# Mutating a minibinder against an Ipomoea SUMO protein

The target is small ubiquitin-related modifier 2-like, from Ipomoea.

Target sequence: MSGDDRMIELFILFHQDGIRSKVRCRRDKMTKILLVAYCDKKQLEYGDIRFLYEGKRLPVKKTPNEMGMKDGDEIEAFMNVQGGGLLAI

Starting binder sequence: SASDLSKEERRAFTRELYQAAQKKVKEIQAKAKKKGTSPKDLLKAYEKLFSPLIKQAKERGLKVAENALEELFEDLKKDVKKLMKALAAAQ

The predicted pose of the binder on its target:
């Protein structure tokens, strides 16, 4: 096992802007680490974004290995709506 | 129909449906703030918005869009219910 073999190449499609981003991360680290780094780079608040994988909410505490992800797989990101439900004021 | 969509077409339709929902939610929220729409009427407005959008996504086989719209709708319902509890406590 080499250091390069421990990495996986994924895509994140952000449905707000339609931009598909290539990302690399450790196969054996929690996927949340990748998602937080992605949000930081795009200047997004992690808590405002939903991430789906294969049509379901991504279990962010699992690793890519635990999820059976392959190189080239896609994560889909959706921005929430700001201020929902707290509009009485 | 929906089973024949390319990956690019699925992505475009998903973005369009979700962005339309976001835009209309913001319009509903702005109107509610300006006119003092009750929490009950706000829930009704969200239901009227999301039911046909989720149906469209389902009919087109857009599973990601369907799930994303459902989760957005659930979050909005949760926020309104939190508002109802806060108003009841303040009586």
């Amino acid at each position: 096992m080499s250091g390069d073999d421990r990495m996986i190449e994924l895509f994140i499609l952000f449905h707000q802007d339609g931009i598909r981003s290539k990302v690399r991360c450790r196969r054996d680290k929690m996927t949340k680490i990748l998602l937080v780094a992605y949000c930081d780079k795009k200047q997004l608040e992690y808590g405002d974004i939903r991430f789906l994988y294969e049509g379901k909410r991504l279990p962010v505490k699992k690793t890519p290995n635990e999820m059976g992800m392959k190189d080239g797989d896609e994560i889909e990101a959706f921005m929430n709506v700001q201020g929902g439900g707290l509009l009485a004021i | 129909s929906a089973s024949d969509l390319s990956k690019e077409e699925r992505r475009a339709f998903t973005r369009e449906l979700y962005q339309a929902a976001q835009k209309k939610v913001k319009e509903i929220q702005a109107k509610a703030k300006k006119k003092g729409t009750s929490p009950k009427d706000l829930l009704k407005a969200y239901e009227k918005l999301f039911s046909p959008l989720i149906k469209q996504a389902k009919e087109r086989g857009l599973k990601v869009a369907e799930n994303a719209l459902e989760e957005l709708f659930e979050d909005l319902k949760k926020d309104v219910k939190k508002l109802m509890k806060a108003l009841a406590a303040a009586q």

All structures and binding effects described here are computed, not measured.

## 1. Y18H

Problem: What happens when tyrosine 18, on the binder's helix 1, becomes a smaller histidine?

Solution: Predicted affinity is lower. Y18 packs against target F78 and hydrogen-bonds to the backbone of target M79. A shorter side chain may struggle to do both, although the mutant cannot be placed reliably enough to tell. The starting design remains the current lead.

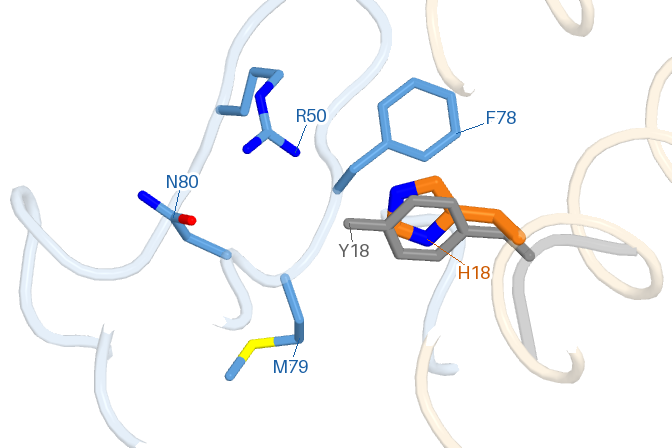
Y18H near target F78 and M79, with the old side chain gray, the new one orange and target residues blue. Here and below, any dashes link polar atoms that lie close in one sampled model; a bond that most other predictions lack is treated as absent in the text.

## 2. Q19L+V64K+N67R+V80I

Problem: How does the binder fare with Q19L on helix 1 and V64K+N67R+V80I on helix 3?

Solution: It is far inferior by the score, and its binding position is uncertain. In the current lead, Q19 and N67 hydrogen-bond to the target backbone at Q16 and G55, respectively, while V64 rests on target E76 and F78. Leucine cannot keep Q19's bond, and lysine may suit the aromatic surface poorly.

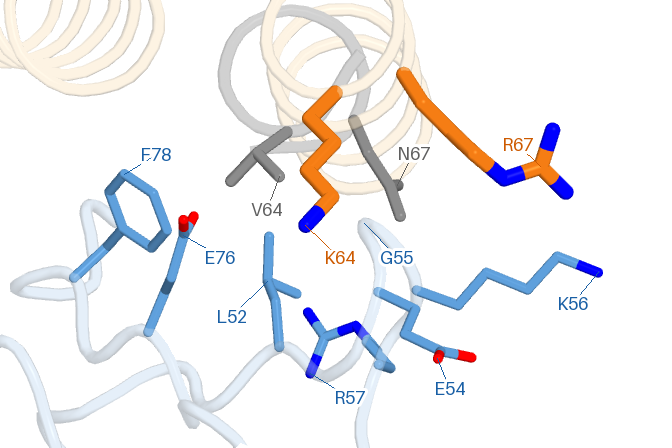
N67R and V64K beside target G55, R57, E76 and F78.

## 3. R11Y+Y18T+E71Y+D79H

Problem: What follows from replacing three charged binder residues with rings, and Y18 with threonine?

Solution: The set is computed to be unfavorable. It removes the salt bridges from R11 to target E74 and from E71 to target R50 and R57, along with the ring against target F78. Any of these losses could matter, and no dependable model shows what replaces them.

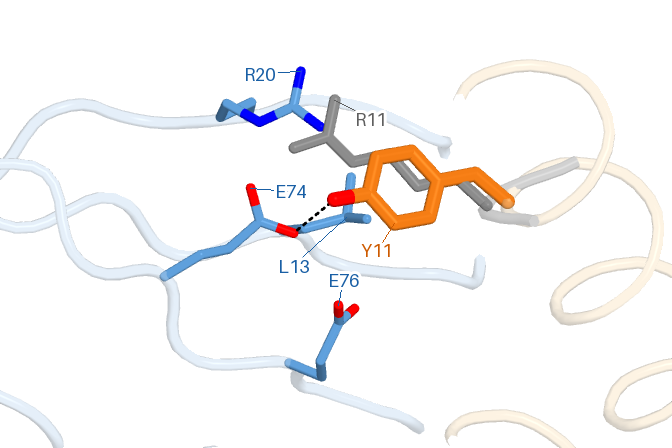
R11Y with target L13, R20, E74 and E76.

## 4. R15H+Q29F+A68T+E71F

Problem: Does the binder gain or lose from R15H+Q29F on helix 1 with A68T+E71F on helix 3?

Solution: Its predicted affinity is lower, and the new contacts are unresolved. Originally, binder R15 lies against target H15, and A68 against target F78. Threonine could crowd that close fit, while phenylalanine at 71 offers the target's arginines no negative charge.

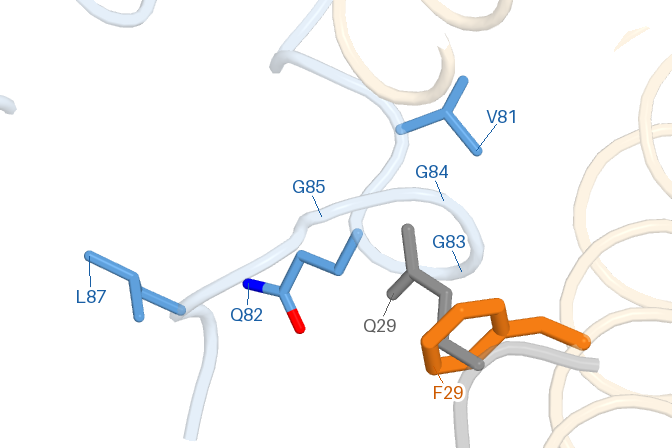
Q29F alongside target V81 through G85.

## 5. Q29E+K33V+N67R+E71A

Problem: Suppose Q29E+K33V makes helix 1 more negative while N67R+E71A makes helix 3 more positive. What results?

Solution: Predicted affinity is much lower, with no trustworthy placement. E71A deletes the salt bridges to target R50 and R57, and N67R puts a cation where asparagine bonds to nearby target G55. Together they plausibly leave helix 3 mismatched with this basic patch.

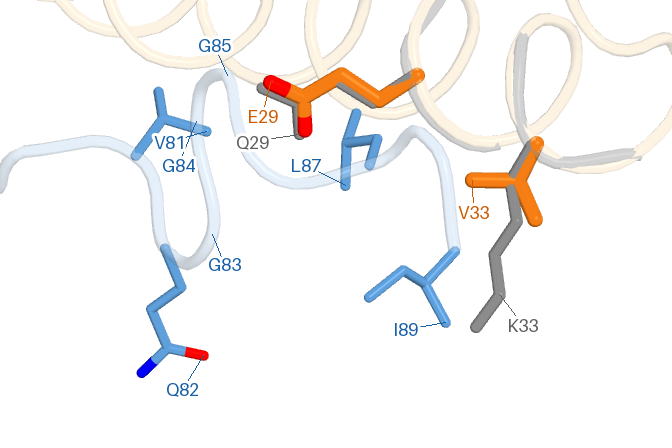
Q29E and K33V laid onto the earlier design's pose, near target V81 through G85.

## 6. V25P+V64F+L76Y+V80K

Problem: How do four aliphatic binder positions respond to proline, two aromatic residues and lysine?

Solution: The mutant is far inferior by the score, and its pose is unclear. V25 normally meets target V81, and V64 meets target E76 and F78. Proline may distort helix 1 because it lacks a backbone amide hydrogen, but the bulkier residues on helix 3 could also contribute.

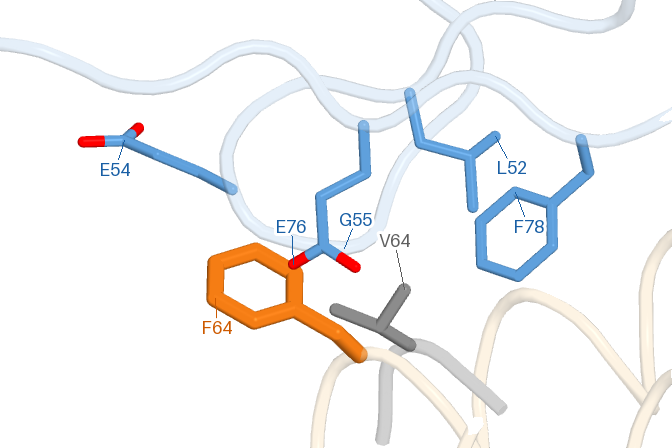
V64F near target L52, E76 and F78.

## 7. Q22L+K26E+N67A+D79E

Problem: What comes of Q22L+K26E on helix 1 together with N67A+D79E on helix 3?

Solution: Predicted affinity is much higher, and this mutant becomes the current lead. L22 gives up glutamine's hydrogen bonds to target Q16 and M79 and nestles against target M79 and V81, natural partners for leucine. Position 26 trades contact with target V81 for a hydrogen bond to the backbone of target Q82.

A67 touches target G55 without the former hydrogen bond, and E79 only grazes the target's tail, where D79 rested on G85. Elsewhere, Q29 gains contact with target L86, and D75 a salt bridge to target R57. No single mutation can take the credit.

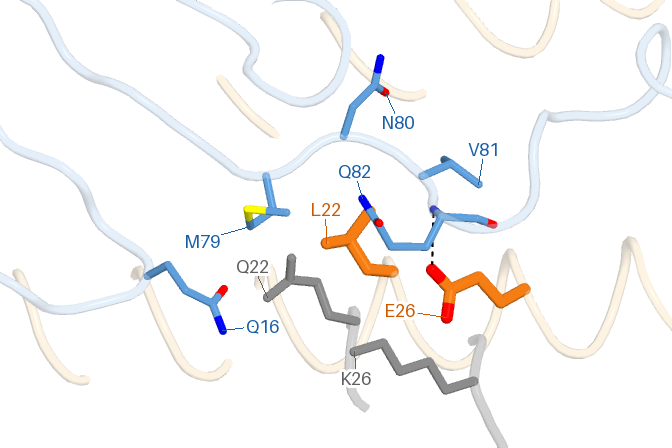
Q22L and K26E with target Q16, M79, V81 and Q82.

## 8. Q29F+Y46F+K82E+L83M

Problem: How does the current lead take Q29F on helix 1, Y46F on helix 2 and K82E+L83M on helix 3?

Solution: The combination is computed to be unfavorable. F29 extends glutamine's contact with target L86 to V81, G85 and I89. However, binder L42 loses target L86, and position 82 loses target L87. Added packing at one site apparently fails to offset losses around it.

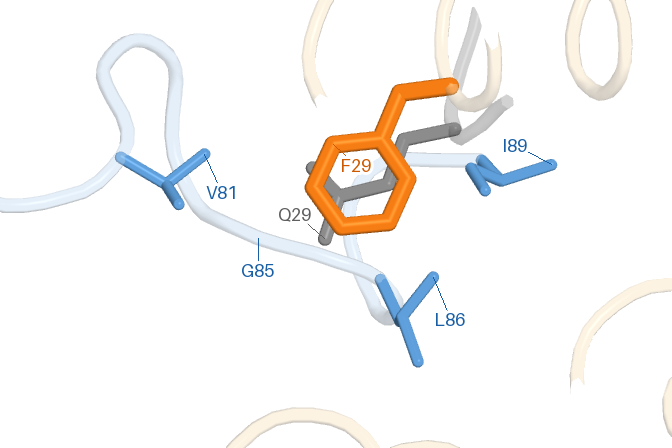
Q29F among target V81, G85, L86 and I89.

## 9. Y18H+E71K+D75R+V80F

Problem: What if two acids on helix 3 become bases, accompanied by Y18H and V80F?

Solution: Predicted affinity ends up far lower. In the current lead, E71 pairs with target R57, and D75 with target R50 and R57. Reversing both charges probably turns attraction into repulsion, though there is no reliable structure to confirm it.

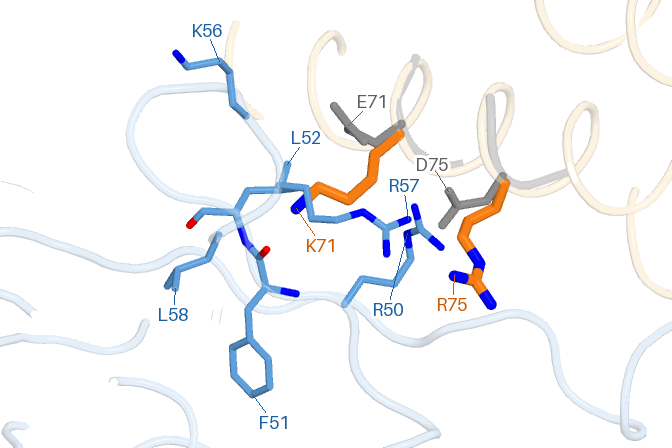
D75R and E71K superimposed on the earlier design's pose, beside target R50 and R57.

## 10. Y18W+K33R+D75N+E79A

Problem: What is the effect of enlarging two helix 1 residues while neutralizing two helix 3 acids?

Solution: It is computed to be strongly unfavorable, and the binder's placement is in doubt. Asparagine cannot reproduce D75's salt bridges to target R50 and R57, a plausible cost. Tryptophan also alters the ring against target F78, whereas K33 and E79 have only marginal contacts to lose.

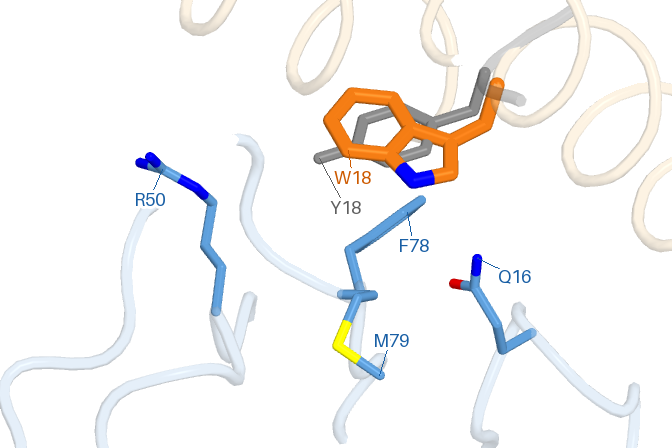
Y18W near target Q16, R50, F78 and M79.

## 11. R11E+R15H+Y18W+L83W

Problem: How does replacing two helix 1 arginines work out alongside tryptophans at binder positions 18 and 83?

Solution: By the score, the mutant is inferior. E11 turns a like-charge encounter with target R20 into a salt bridge, and binder H15 bonds to the backbone of target H15. W18 keeps tyrosine's contacts and adds target R50, while W83 reaches target L87 and I89. Against this, binder K7 approaches target R20 and L42 loses target L86. These mostly attractive contacts do not readily explain the outcome.

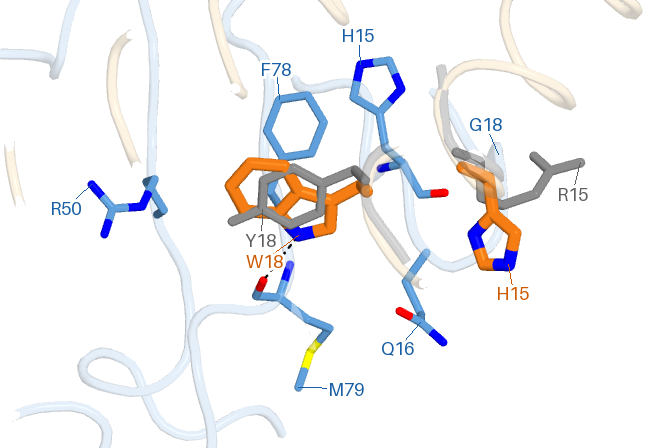
Y18W and R15H with target H15, Q16, R50 and F78.

## 12. E26V

Problem: Does helix 1 do better with glutamate or valine at position 26?

Solution: Valine gives lower predicted affinity. The hydrogen bond to the backbone of target Q82 disappears with no steady replacement, and Q29 loses target L86. This isolated mutation suggests that E26 helps hold the target's tail in place.

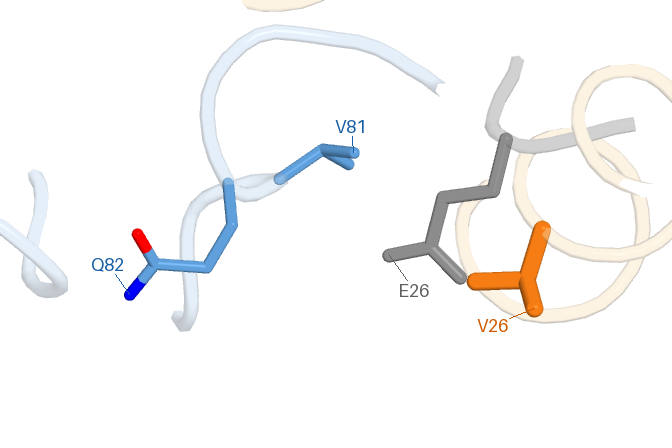
E26V beside target V81 and Q82.

## 13. R15I+E26Q+E71Q+L83K

Problem: What happens when two binder glutamates become glutamines, joined by R15I and L83K?

Solution: The result is far inferior by the score and yields no convincing pose. Glutamine retains glutamate's size and can hydrogen-bond, but cannot maintain E71's salt bridge to target R57. Lost charge may be responsible, as may disturbance of R15's contact with target H15.

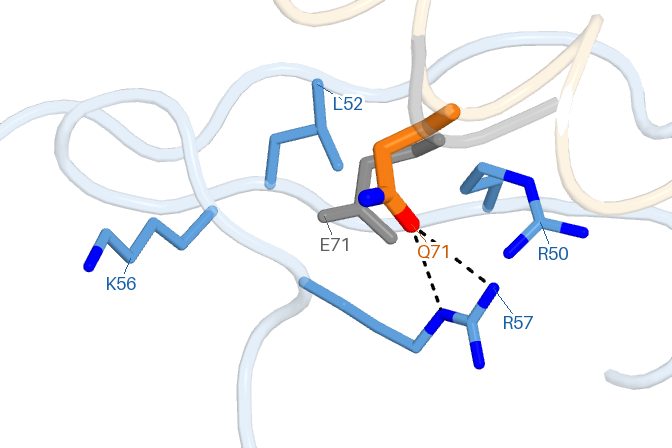
E71Q near target R50, L52 and R57.

## 14. E71D

Problem: Does shortening the acid at position 71 of helix 3 by one carbon matter?

Solution: The mutation is computed to be strongly favorable and joins the current lead. E71 forms a salt bridge with target R57 but engages target R50 through a backbone hydrogen bond. D71 forms salt bridges with both arginines. The charge is unchanged, so the gain likely comes from better placement of the carboxylate.

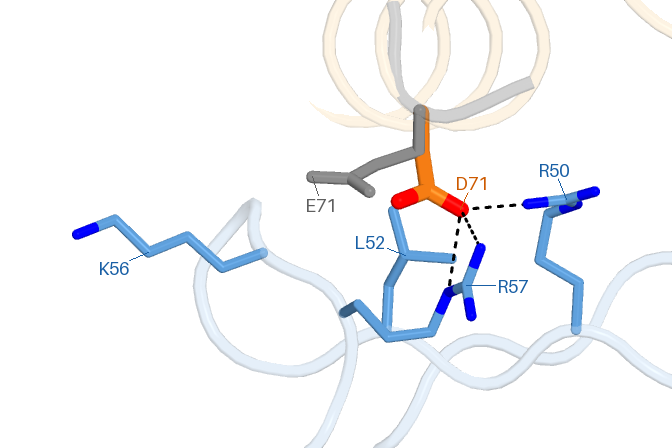
E71D with target R50, L52 and R57.

## 15. Y18E+L42Y+K82P+L83A

Problem: Where do Y18E on helix 1, L42Y on helix 2 and K82P+L83A on helix 3 leave the binder?

Solution: They leave it with much lower predicted affinity and no settled position. All four replaced residues provide packing: Y18 against target F78, L42 against target L86, and K82 and L83 against target L87. An acid beside phenylalanine and a proline within a helix are both plausible liabilities.

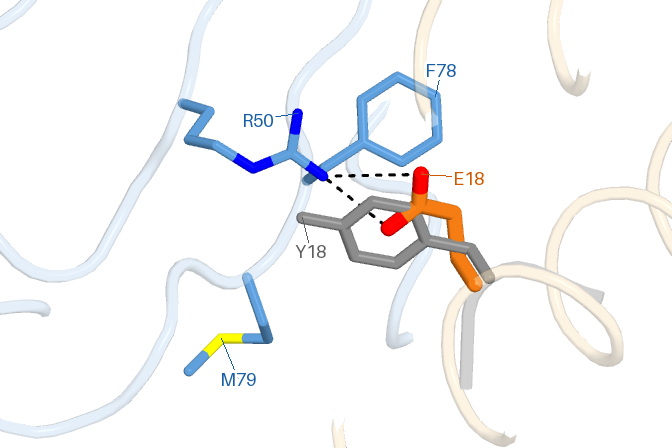
Y18E beside target R50, F78 and M79.

## 16. R15F+Y46I+D71N+L76I

Problem: How does an amide at binder position 71 perform, combined with phenylalanine at 15 and isoleucines at 46 and 76?

Solution: This mutant is far inferior by the score. N71 hydrogen-bonds to target R50, but both salt bridges are gone, which fits a need for negative charge here. Other losses may contribute: E26 no longer bonds to target Q82, and E79 loses contact with target L86. Position 15 shifts from target H15 to Q16.

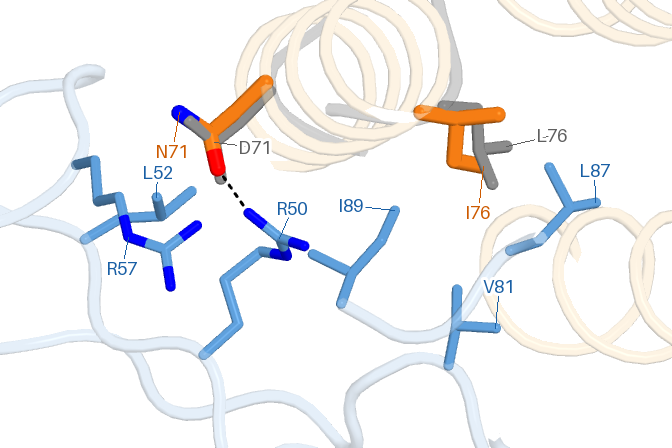
D71N and L76I with target R50, R57, V81 and L87.

## 17. R15K+Y18H+Q19N+L42I

Problem: What do three smaller side chains on helix 1 do together with L42I on helix 2?

Solution: Predicted affinity is higher, and all four mutations pass into the current lead. K15 leaves target H15 to hydrogen-bond with the backbone of target Q16, while N19 gives up its predecessor's bond to that residue. H18 stays against target F78 and switches its hydrogen bond from target M79 to R50, which loses its salt bridge with binder D75.

I42 keeps target L86, and L22, E26 and Q29 gain packing with target N80, Q82 and G85, respectively. Since Y18H alone is computed to be unfavorable in the starting design, either its effect depends on its surroundings or the other mutations outweigh it.

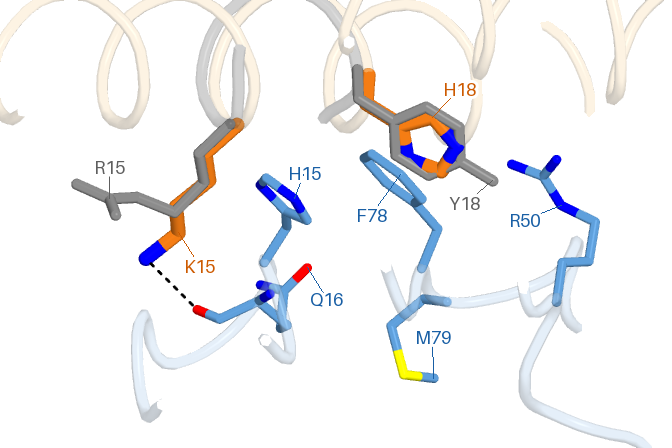
Y18H and R15K among target H15, Q16, R50 and F78.

## 18. K15R+L22F+D71E+L72I

Problem: What if binder positions 15 and 71 revert while L22F and L72I replace two leucines?

Solution: The set is computed to be highly unfavorable, and its contacts cannot be assigned. D71E undoes a large predicted gain, making it a reasonable suspect. Phenylalanine might also crowd L22's site along target M79 to V81, and isoleucine might disturb L72's fit against target R50.

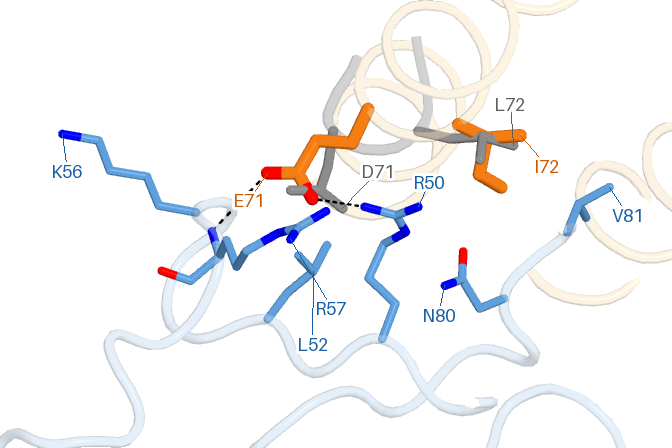
D71E and L72I near target R50, L52, R57 and V81.

## 19. E26D+I42L+L72E+E79Y

Problem: How does the binder respond to E26D on helix 1, I42L on helix 2 and L72E+E79Y on helix 3?

Solution: Predicted affinity is far lower, so the current lead stands. Its E79 lies along target G85 to L87 and bonds to the backbone of target L86, while E26 bonds to target Q82. A bulky ring and a shorter acid could loosen both holds, but the mutant's geometry is too uncertain to say.

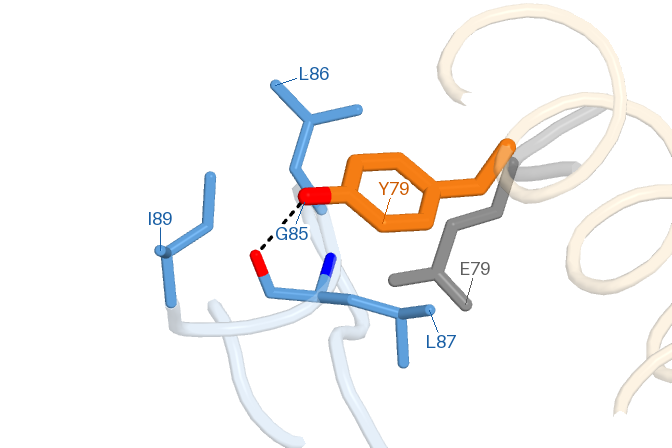
E79Y beside target G85, L86, L87 and I89.

## What the target wants from a binder

The best design overall is mutant 17, far superior to the start by the score. It carries R15K+Y18H+Q19N+Q22L+K26E+L42I+N67A+E71D+D79E.

Final binder sequence: SASDLSKEERRAFTKELHNAALKKVEEIQAKAKKKGTSPKDILKAYEKLFSPLIKQAKERGLKVAEAALEDLFEDLKKEVKKLMKALAAAQ

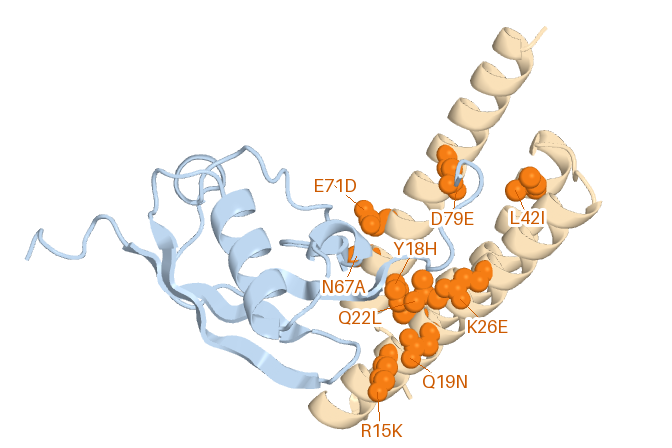
The whole final complex, with the target pale blue, the binder pale orange and side chains that differ from the start as orange spheres.

The predictions favor acids at binder positions 71 and 75, facing the basic patch of target R50 and R57. Aspartate over glutamate at 71 has the clearest support. Around target F78, they favor a ring at binder position 18, tyrosine or histidine depending on context, with compact T14, V64 and A68. Nonpolar L22 and V25 cover the target's M79 to V81 stretch, and K15 donates a hydrogen bond to target Q16.

Along the target's glycine-rich tail, the favored design offers long polar side chains, E26, K33 and E79, to the backbone. Binder Q29, I42, K82 and L83 supply packing for target L86 and L87.

The predictions argue against valine at binder position 26 and, from combined mutations only, against neutral or positive residues at 71 and 75 and prolines within the helices. Larger aromatic residues at the interface appear only in mutants with lower predicted affinity, even when they add contacts.